An aspartate on a helix of the ATP11 protein from Oligohymenophorea sits right beside an arginine and one turn from a second aspartate, making a densely charged patch. This protein is our target, and the binder is a nanobody.

The target sequence: MKLSLIERESRDNVVDIWMKYHNNRNENVAYAISKKEYQKLTDRVKQSPMFLMPVKKNENDGNHFMMIGQGQEKTFMYTFLEDFKNNQTNAQPYFVLTIFDELLDKKDIALVRGDIINYKIDKNQANMVLNYSLSSYLKDDLYNKFVYNFNHQTHEFSFDDFKSHFKLE

The starting binder: EVQLVESGGGLVQPGRSLTLSCAASGFTVSNRHLGWYRQAPGKQRELVAAINIIDTKYADSVKGRFTISRDNAKNSIYLQMNSLRPEDTALYYCARLILIDDGFEATVWGQGTQVTVSS

Backbone model:
Amino acid sequence: MKLSLIERESRDNVVDIWMKYHNNRNENVAYAISKKEYQKLTDRVKQSPMFLMPVKKNENDGNHFMMIGQGQEKTFMYTFLEDFKNNQTNAQPYFVLTIFDELLDKKDIALVRGDIINYKIDKNQANMVLNYSLSSYLKDDLYNKFVYNFNHQTHEFSFDDFKSHFKLE
Amino acid sequence: EVQLVESGGGLVQPGRSLTLSCAASGFTVSNRHLGWYRQAPGKQRELVAAINIIDTKYADSVKGRFTISRDNAKNSIYLQMNSLRPEDTALYYCARLILIDDGFEATVWGQGTQVTVSS
């Protein structure tokens, strides 16, 4: 989809077009964030690029596997944690989030797309990963406890608190 | 076409509870900011609660008493109103919102549902 073609639309309509386009596709998920959210997110990614990402089979099921999320500028890459630990060079991403800022100055929005790689996660799981990634960076208490501490104060990172919050057991 | 349809209003005694529902069509509630507004007679419409994938927000006058929630399977949002007071009497509207620097701006409105709290 060409972002320049929707520039004349209202902010609300741009988001509608973006979401409707991606809702019809199994290979990706989508969202939109405000300019204020974009600035907070990108600043925190610079500060704290690495974070743990659980992938649950169902929202109310403790059954899960772990990914490592790695943010750089406007992109997040998610790899299976065991692959990352065993061979960082050859660990392939399961999921990639991309943030598009072409409309940031004119519409006060950034558009978000998540791309599912080789069907390693389903669309429901991809939506959960998108939602948790944004909440973890944008909610101050989650950021401090689970992202900042993971990057900068690892002895303060409580895996028990993390498991409890995400209902992994 | 984007539509929001409220239901669940009525007459209720002070101290009781009521649940409002808002069914959305033409878009997916999980992808957007939504909220509840209310308008008492002779007053301006005010934000009561808002929800998106990240967080919830409440007006100070309803914190601890009202809870906004979302059900993605039913493409709906809800307002659980506990410990109702006469000053909660208003026409309650569901709205689709956009986040702006100074808060929220409603871009789509429902028709409203009346809540009356009276002995």

All structures and outcomes here are computed, and only experiments could confirm them. Numbering runs sequentially along each chain, not by an antibody scheme.

That aspartate is the target's D12, and its companion is D16. At the start, both form salt bridges with binder R32 in CDR1 and R96 in CDR3, while CDR2 meets target Y31, N131, L138 and K139. Each design makes swaps in the parent, the best binder so far.

Is the D55R version a better binder than the parent? No, it is predicted to be far poorer. In CDR2, D55 forms a salt bridge with target K139, whereas the arginine version finds no reliable placement. Reversing the charge probably turns attraction into repulsion.

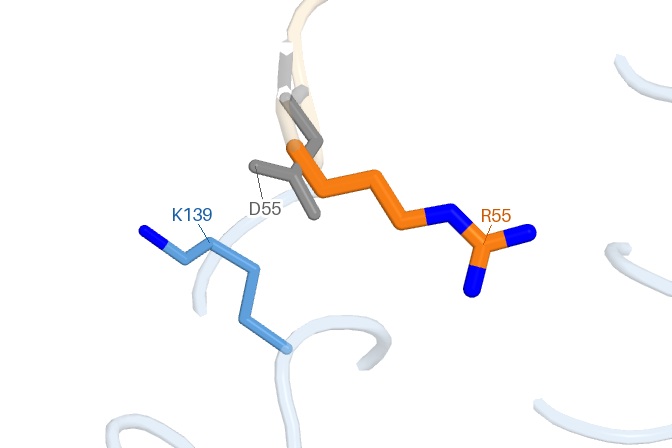
D55R beside target K139, with the old side chain gray, the new one orange and the target residue blue. Dashes in these pictures mark polar contacts in a single prediction; the text counts only contacts that most of the models share.

Is S30G deleterious to binding? No, it is predicted to be neutral, so the parent stays. This CDR1 serine has no lasting contact and glycine only grazes target Y31, so there seems little to lose or gain.

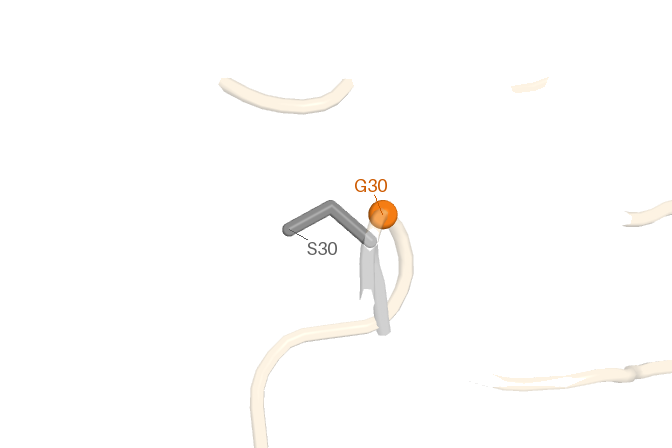
S30G, with no target residue near enough to draw.

What is your verdict on G26L/R96Y: a help, a hindrance or neither? A large hindrance, by prediction. G26 in CDR1 merely brushes target K20, but R96 bridges to target D12 and D16. Tyrosine cannot supply that positive charge, which may be why the complex becomes uncertain, though losing glycine's flexibility could also matter.

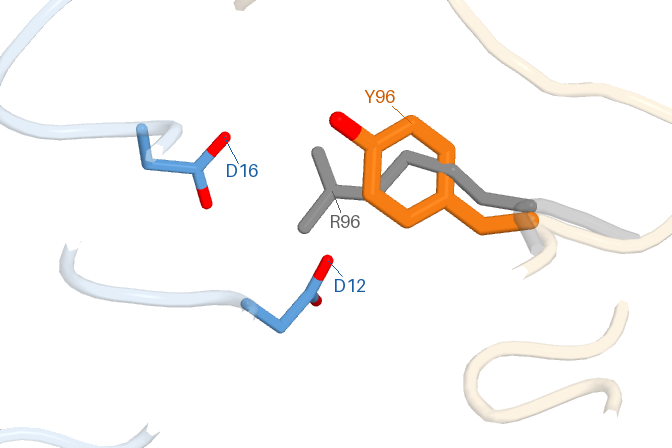
R96Y laid onto the parent's pose, with target D12 and D16.

Does I98V/F104Y strengthen or weaken the complex? Neither, as modelled, and the swaps are dropped. In CDR3, the shorter valine rests against target R11 and D12 just as isoleucine does, and neither aromatic residue at binder position 104 keeps in touch with the target.

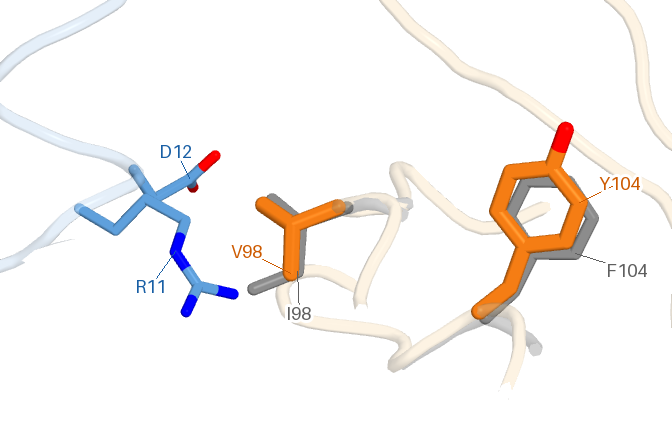
I98V/F104Y with target R11 and D12.

Does I100D/T107K make a better binder than the parent? No, predicted binding is much worse. In the parent's CDR3, I100 skims target R11, while T107 lies against target D12 and hydrogen-bonds to it. The variant has no convincing fit. Both new charges look complementary on paper, but lysine may be too long for threonine's spot, or aspartate may disturb the loop.

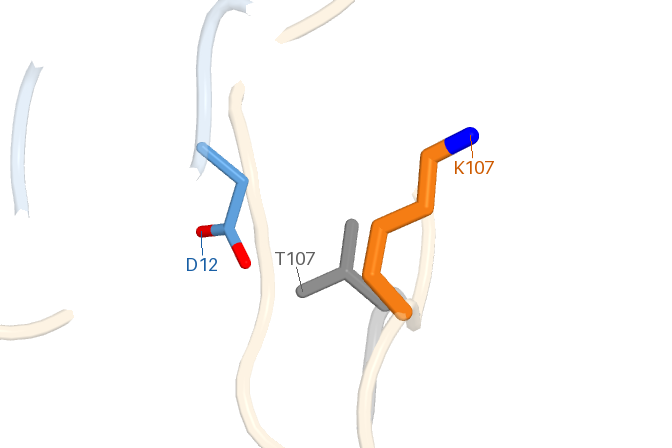
T107K laid onto the parent's pose, with target D12.

Does S30R harm binding? No, it is computed to be advantageous, and this design becomes the parent. Where serine has no steady partner, arginine reaches target N127, although binder I98 loses its contact with target D12. The extra reach, which glycine also lacks, plausibly explains the gain.

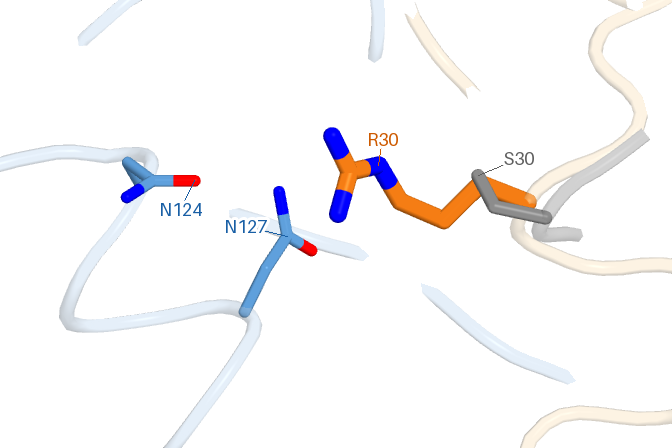
S30R with target N124 and N127.

Would you call R32Y/T107S a help, a hindrance or neither? A severe hindrance to predicted binding. The parent's R32 pairs with target D12 and D16 and leans on V15, while binder T107 also holds D12. Tyrosine removes a charge and serine a methyl group, and no dependable arrangement emerges. The charge seems the likelier cause, but the swaps are not separated.

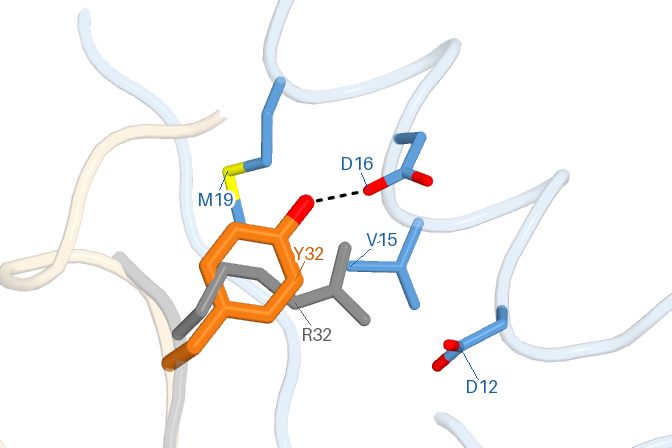
R32Y with target D12, V15, D16 and M19.

Is the complex stronger or weaker with R32S/L99M? Far weaker, in the prediction. Serine is too short and neutral to replace the salt bridges of binder R32. In CDR3, L99 touches target S34 and E37, and its backbone hydrogen-bonds to target R11. The variant's placement is too uncertain to show whether methionine can do the same.

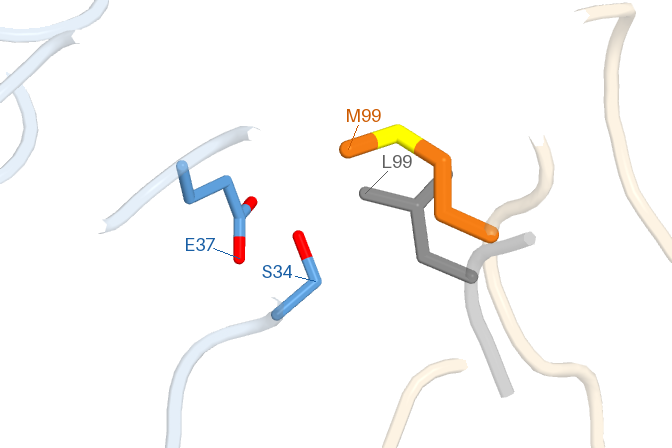
L99M with target S34 and E37.

Does the R32F/H33Y version outdo the parent? No, it is expected to bind far more poorly. Phenylalanine could in principle cover target V15, as binder R32 does, but offers the aspartates no charge. Binder H33 only grazes target Y31 and E37. With no trustworthy pose to inspect, the lost arginine is the main suspect, though tyrosine's bulk may contribute.

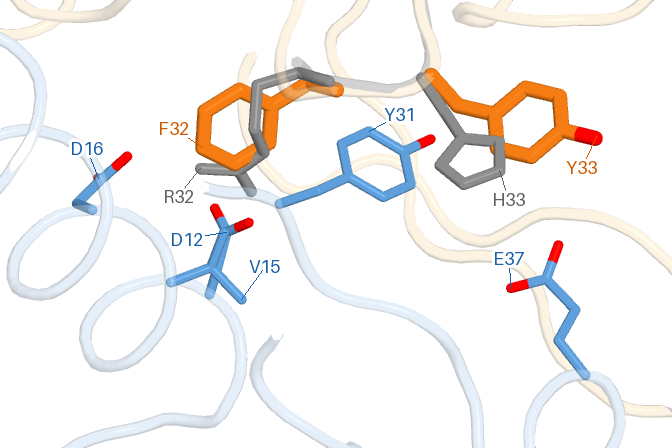
R32F/H33Y laid onto the parent's pose, with target D12, V15, D16, Y31 and E37.

Is R30T/I54L detrimental? No, it is computed to be neutral, and the parent stands. Threonine only brushes target M19 and N127, and binder R32 slips off target V15. In CDR2, I54 touches target L138 and K139, whereas leucine lies along L134, S135 and L138 and makes a backbone hydrogen bond to K139. Binder I98 also regains target D12, so gains and losses may cancel.

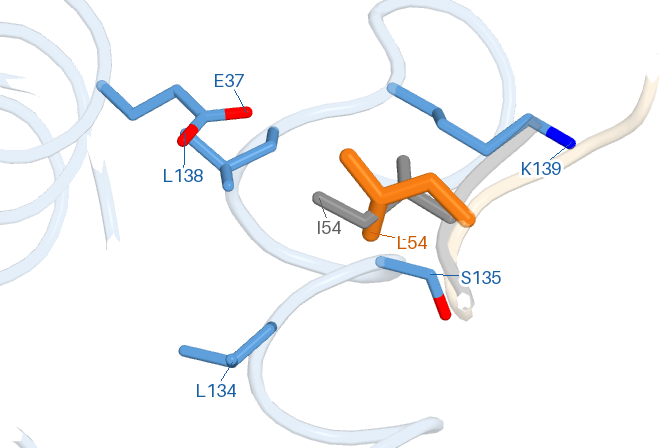
I54L with target E37, L134, S135, L138 and K139.

How would you judge L99S/I100Y: help, hindrance or neither? A predicted help, and both swaps are carried forward. Serine gives up leucine's contacts with target S34 and E37 but keeps the backbone bond to R11. Tyrosine settles against that arginine, whose flat charged group suits an aromatic ring, where isoleucine has no steady contact. Elsewhere, binder I98 recovers target D12, binder R32 leaves target V15, and binder D101 gains a backbone hydrogen bond to target D108, bringing like charges close. Neither swap can claim the credit alone.

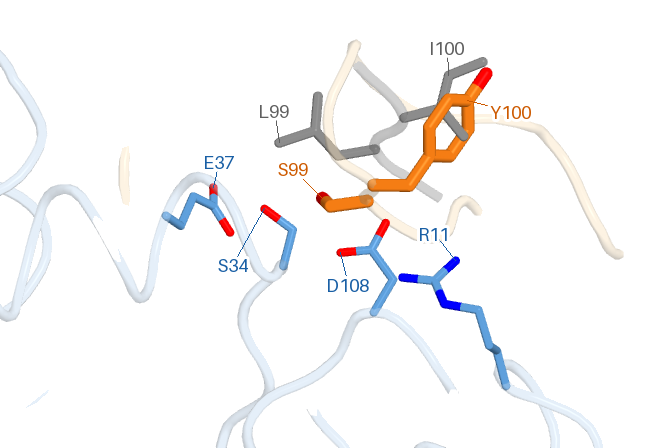
L99S/I100Y with target R11, S34, E37 and D108.

Does I53F/I98V tighten or loosen binding? It loosens it, as modelled. In CDR2, phenylalanine keeps isoleucine's contacts with target Y31 and N131 and adds L134, while valine still meets target R11 and D12. CDR1 gains contacts with target V15, N127 and N131 but loses M19, and binder D101 loses its bond to target D108. Since I98V appears in an earlier neutral design, the bulky ring may be shifting the binder, but the contacts give no clear explanation.

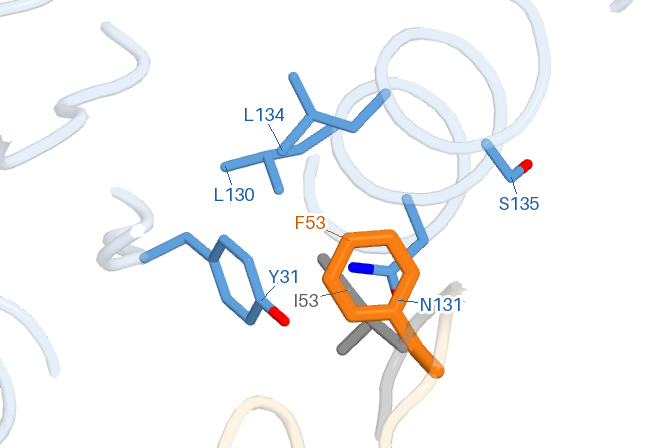
I53F with target Y31, L130, N131, L134 and S135.

Is the N31V/R32N version an improvement on the parent? No, it is a much poorer binder by prediction. In CDR1, the parent's N31 hydrogen-bonds to target N127 and the backbone of A30, and rests on target Y31. Binder R32 here pairs with target D16 and touches M19. Valine cannot make those hydrogen bonds, nor asparagine that salt bridge, so either could explain why the variant has no settled position.

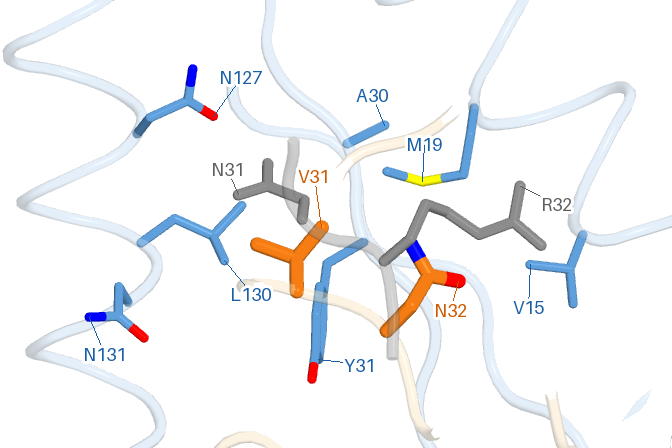
N31V/R32N with target V15, M19, A30, Y31, N127, L130 and N131.

Does T28Q/D101S damage binding? No, it improves predicted binding and gives us a new parent. In CDR1, threonine hardly reaches target N23, while the longer glutamine lies against it and forms a hydrogen bond. In CDR3, serine keeps aspartate's bonds to the target's K36 backbone and to D108, nestles against K36, and adds a side-chain hydrogen bond to D108. Binder I98 also picks up target V15. Relief of charge repulsion and the new bonds may all contribute.

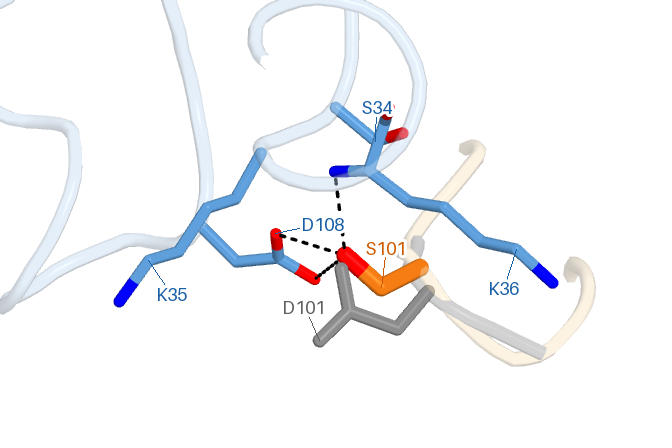
D101S with target S34, K35, K36 and D108.

Is S101D/T107G a help, a hindrance or neither? A hindrance, as computed. Aspartate puts negative charge back beside target D108 and loses serine's hydrogen bonds, while glycine gives up threonine's hold on target D12. Binder Q28 also leaves target N23, and binder N31 loses its bond to target A30. New CDR1 contacts with target V15 and M19 apparently fail to compensate.

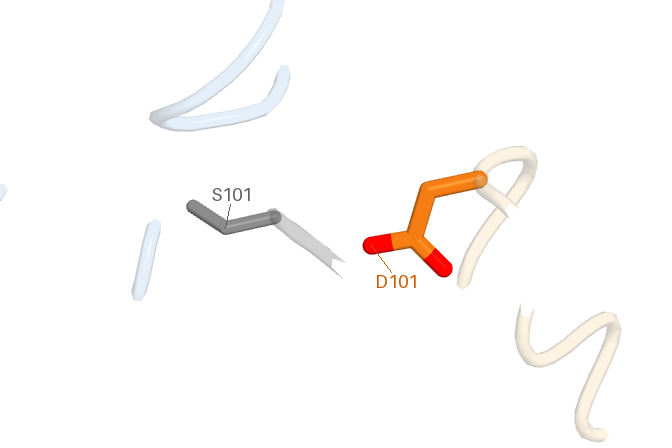
S101D, with the parent laid onto the new pose and no target residue near enough to draw.

Does R96Y/I98Y strengthen or weaken the complex? It greatly weakens the predicted complex. The parent's R96 pairs with target D12 and D16, and its I98 fits against target R11, D12 and V15. With tyrosines there, no credible docking results. Lost charge would fit both R96Y designs, though crowding at position 98 may add to it.

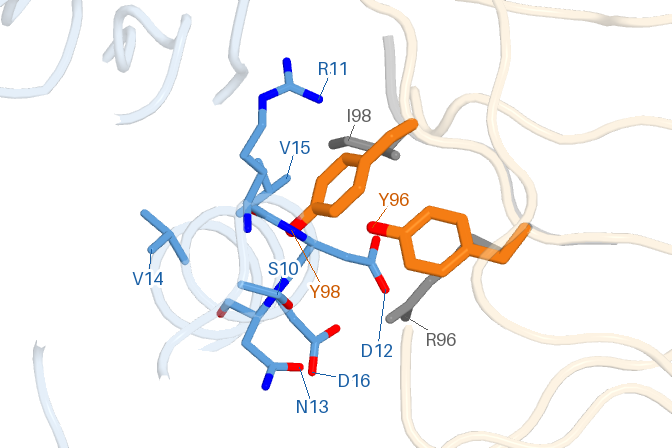
R96Y/I98Y laid onto the parent's pose, with target S10 through D16.

Is the L97T/S101Q version a better binder than the parent? No, it is predicted to be far worse. Neither residue at CDR3 position 97 holds on to the target. Glutamine keeps the backbone bond to target D108 but loses serine's side-chain bond there and its contacts with target K36. Binder N31 also loses its bonds to target A30 and N127. Glutamine may be too long, or L97 may support the loop from within.

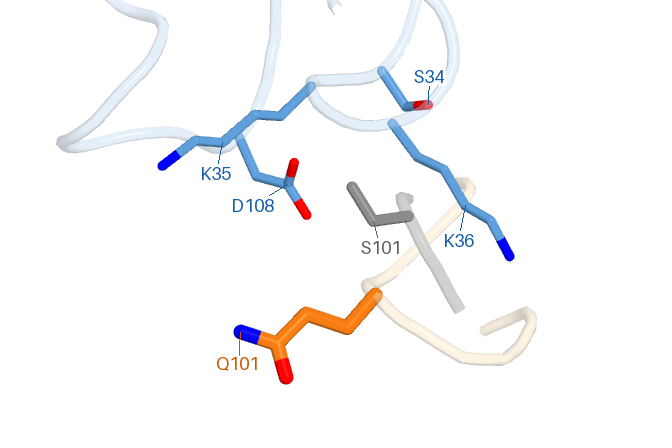
S101Q with target S34, K35, K36 and D108.

The best design overall therefore carries T28Q/S30R/L99S/I100Y/D101S. It is predicted to bind far better than the start, with moderate confidence in its modelled interface.

Its sequence: EVQLVESGGGLVQPGRSLTLSCAASGFQVRNRHLGWYRQAPGKQRELVAAINIIDTKYADSVKGRFTISRDNAKNSIYLQMNSLRPEDTALYYCARLISYSDGFEATVWGQGTQVTVSS

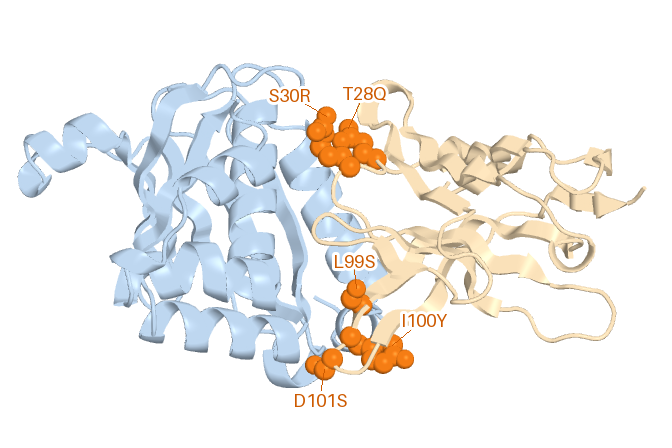
The whole final complex, with the target pale blue, the binder pale orange and side chains that differ from the start as orange spheres.

So what does this target want from a binder? The predictions favor arginines at binder positions 32 and 96 facing target D12 and D16, supported by threonine at 107, although these are only ever changed alongside other residues. They favor aspartate at 55 opposite target K139, and medium-sized aliphatic side chains at 53, 54 and 98. Hydrogen bonds complete the interface, from binder Q28 to target N23, binder N31 to target A30 and N127, and a small, neutral serine at 101 to target K36 and D108. Binder R30 and the S99/Y100 pair are favored too, though R30 and Y100 keep no firm contact in the final model.

The predictions argue against a positive charge facing target K139, an acid beside target D108, and neutral replacements for the arginines at the aspartate pair. More tentatively, they discourage aromatic rings at binder positions 53 and 98 and long side chains at 101 and 107.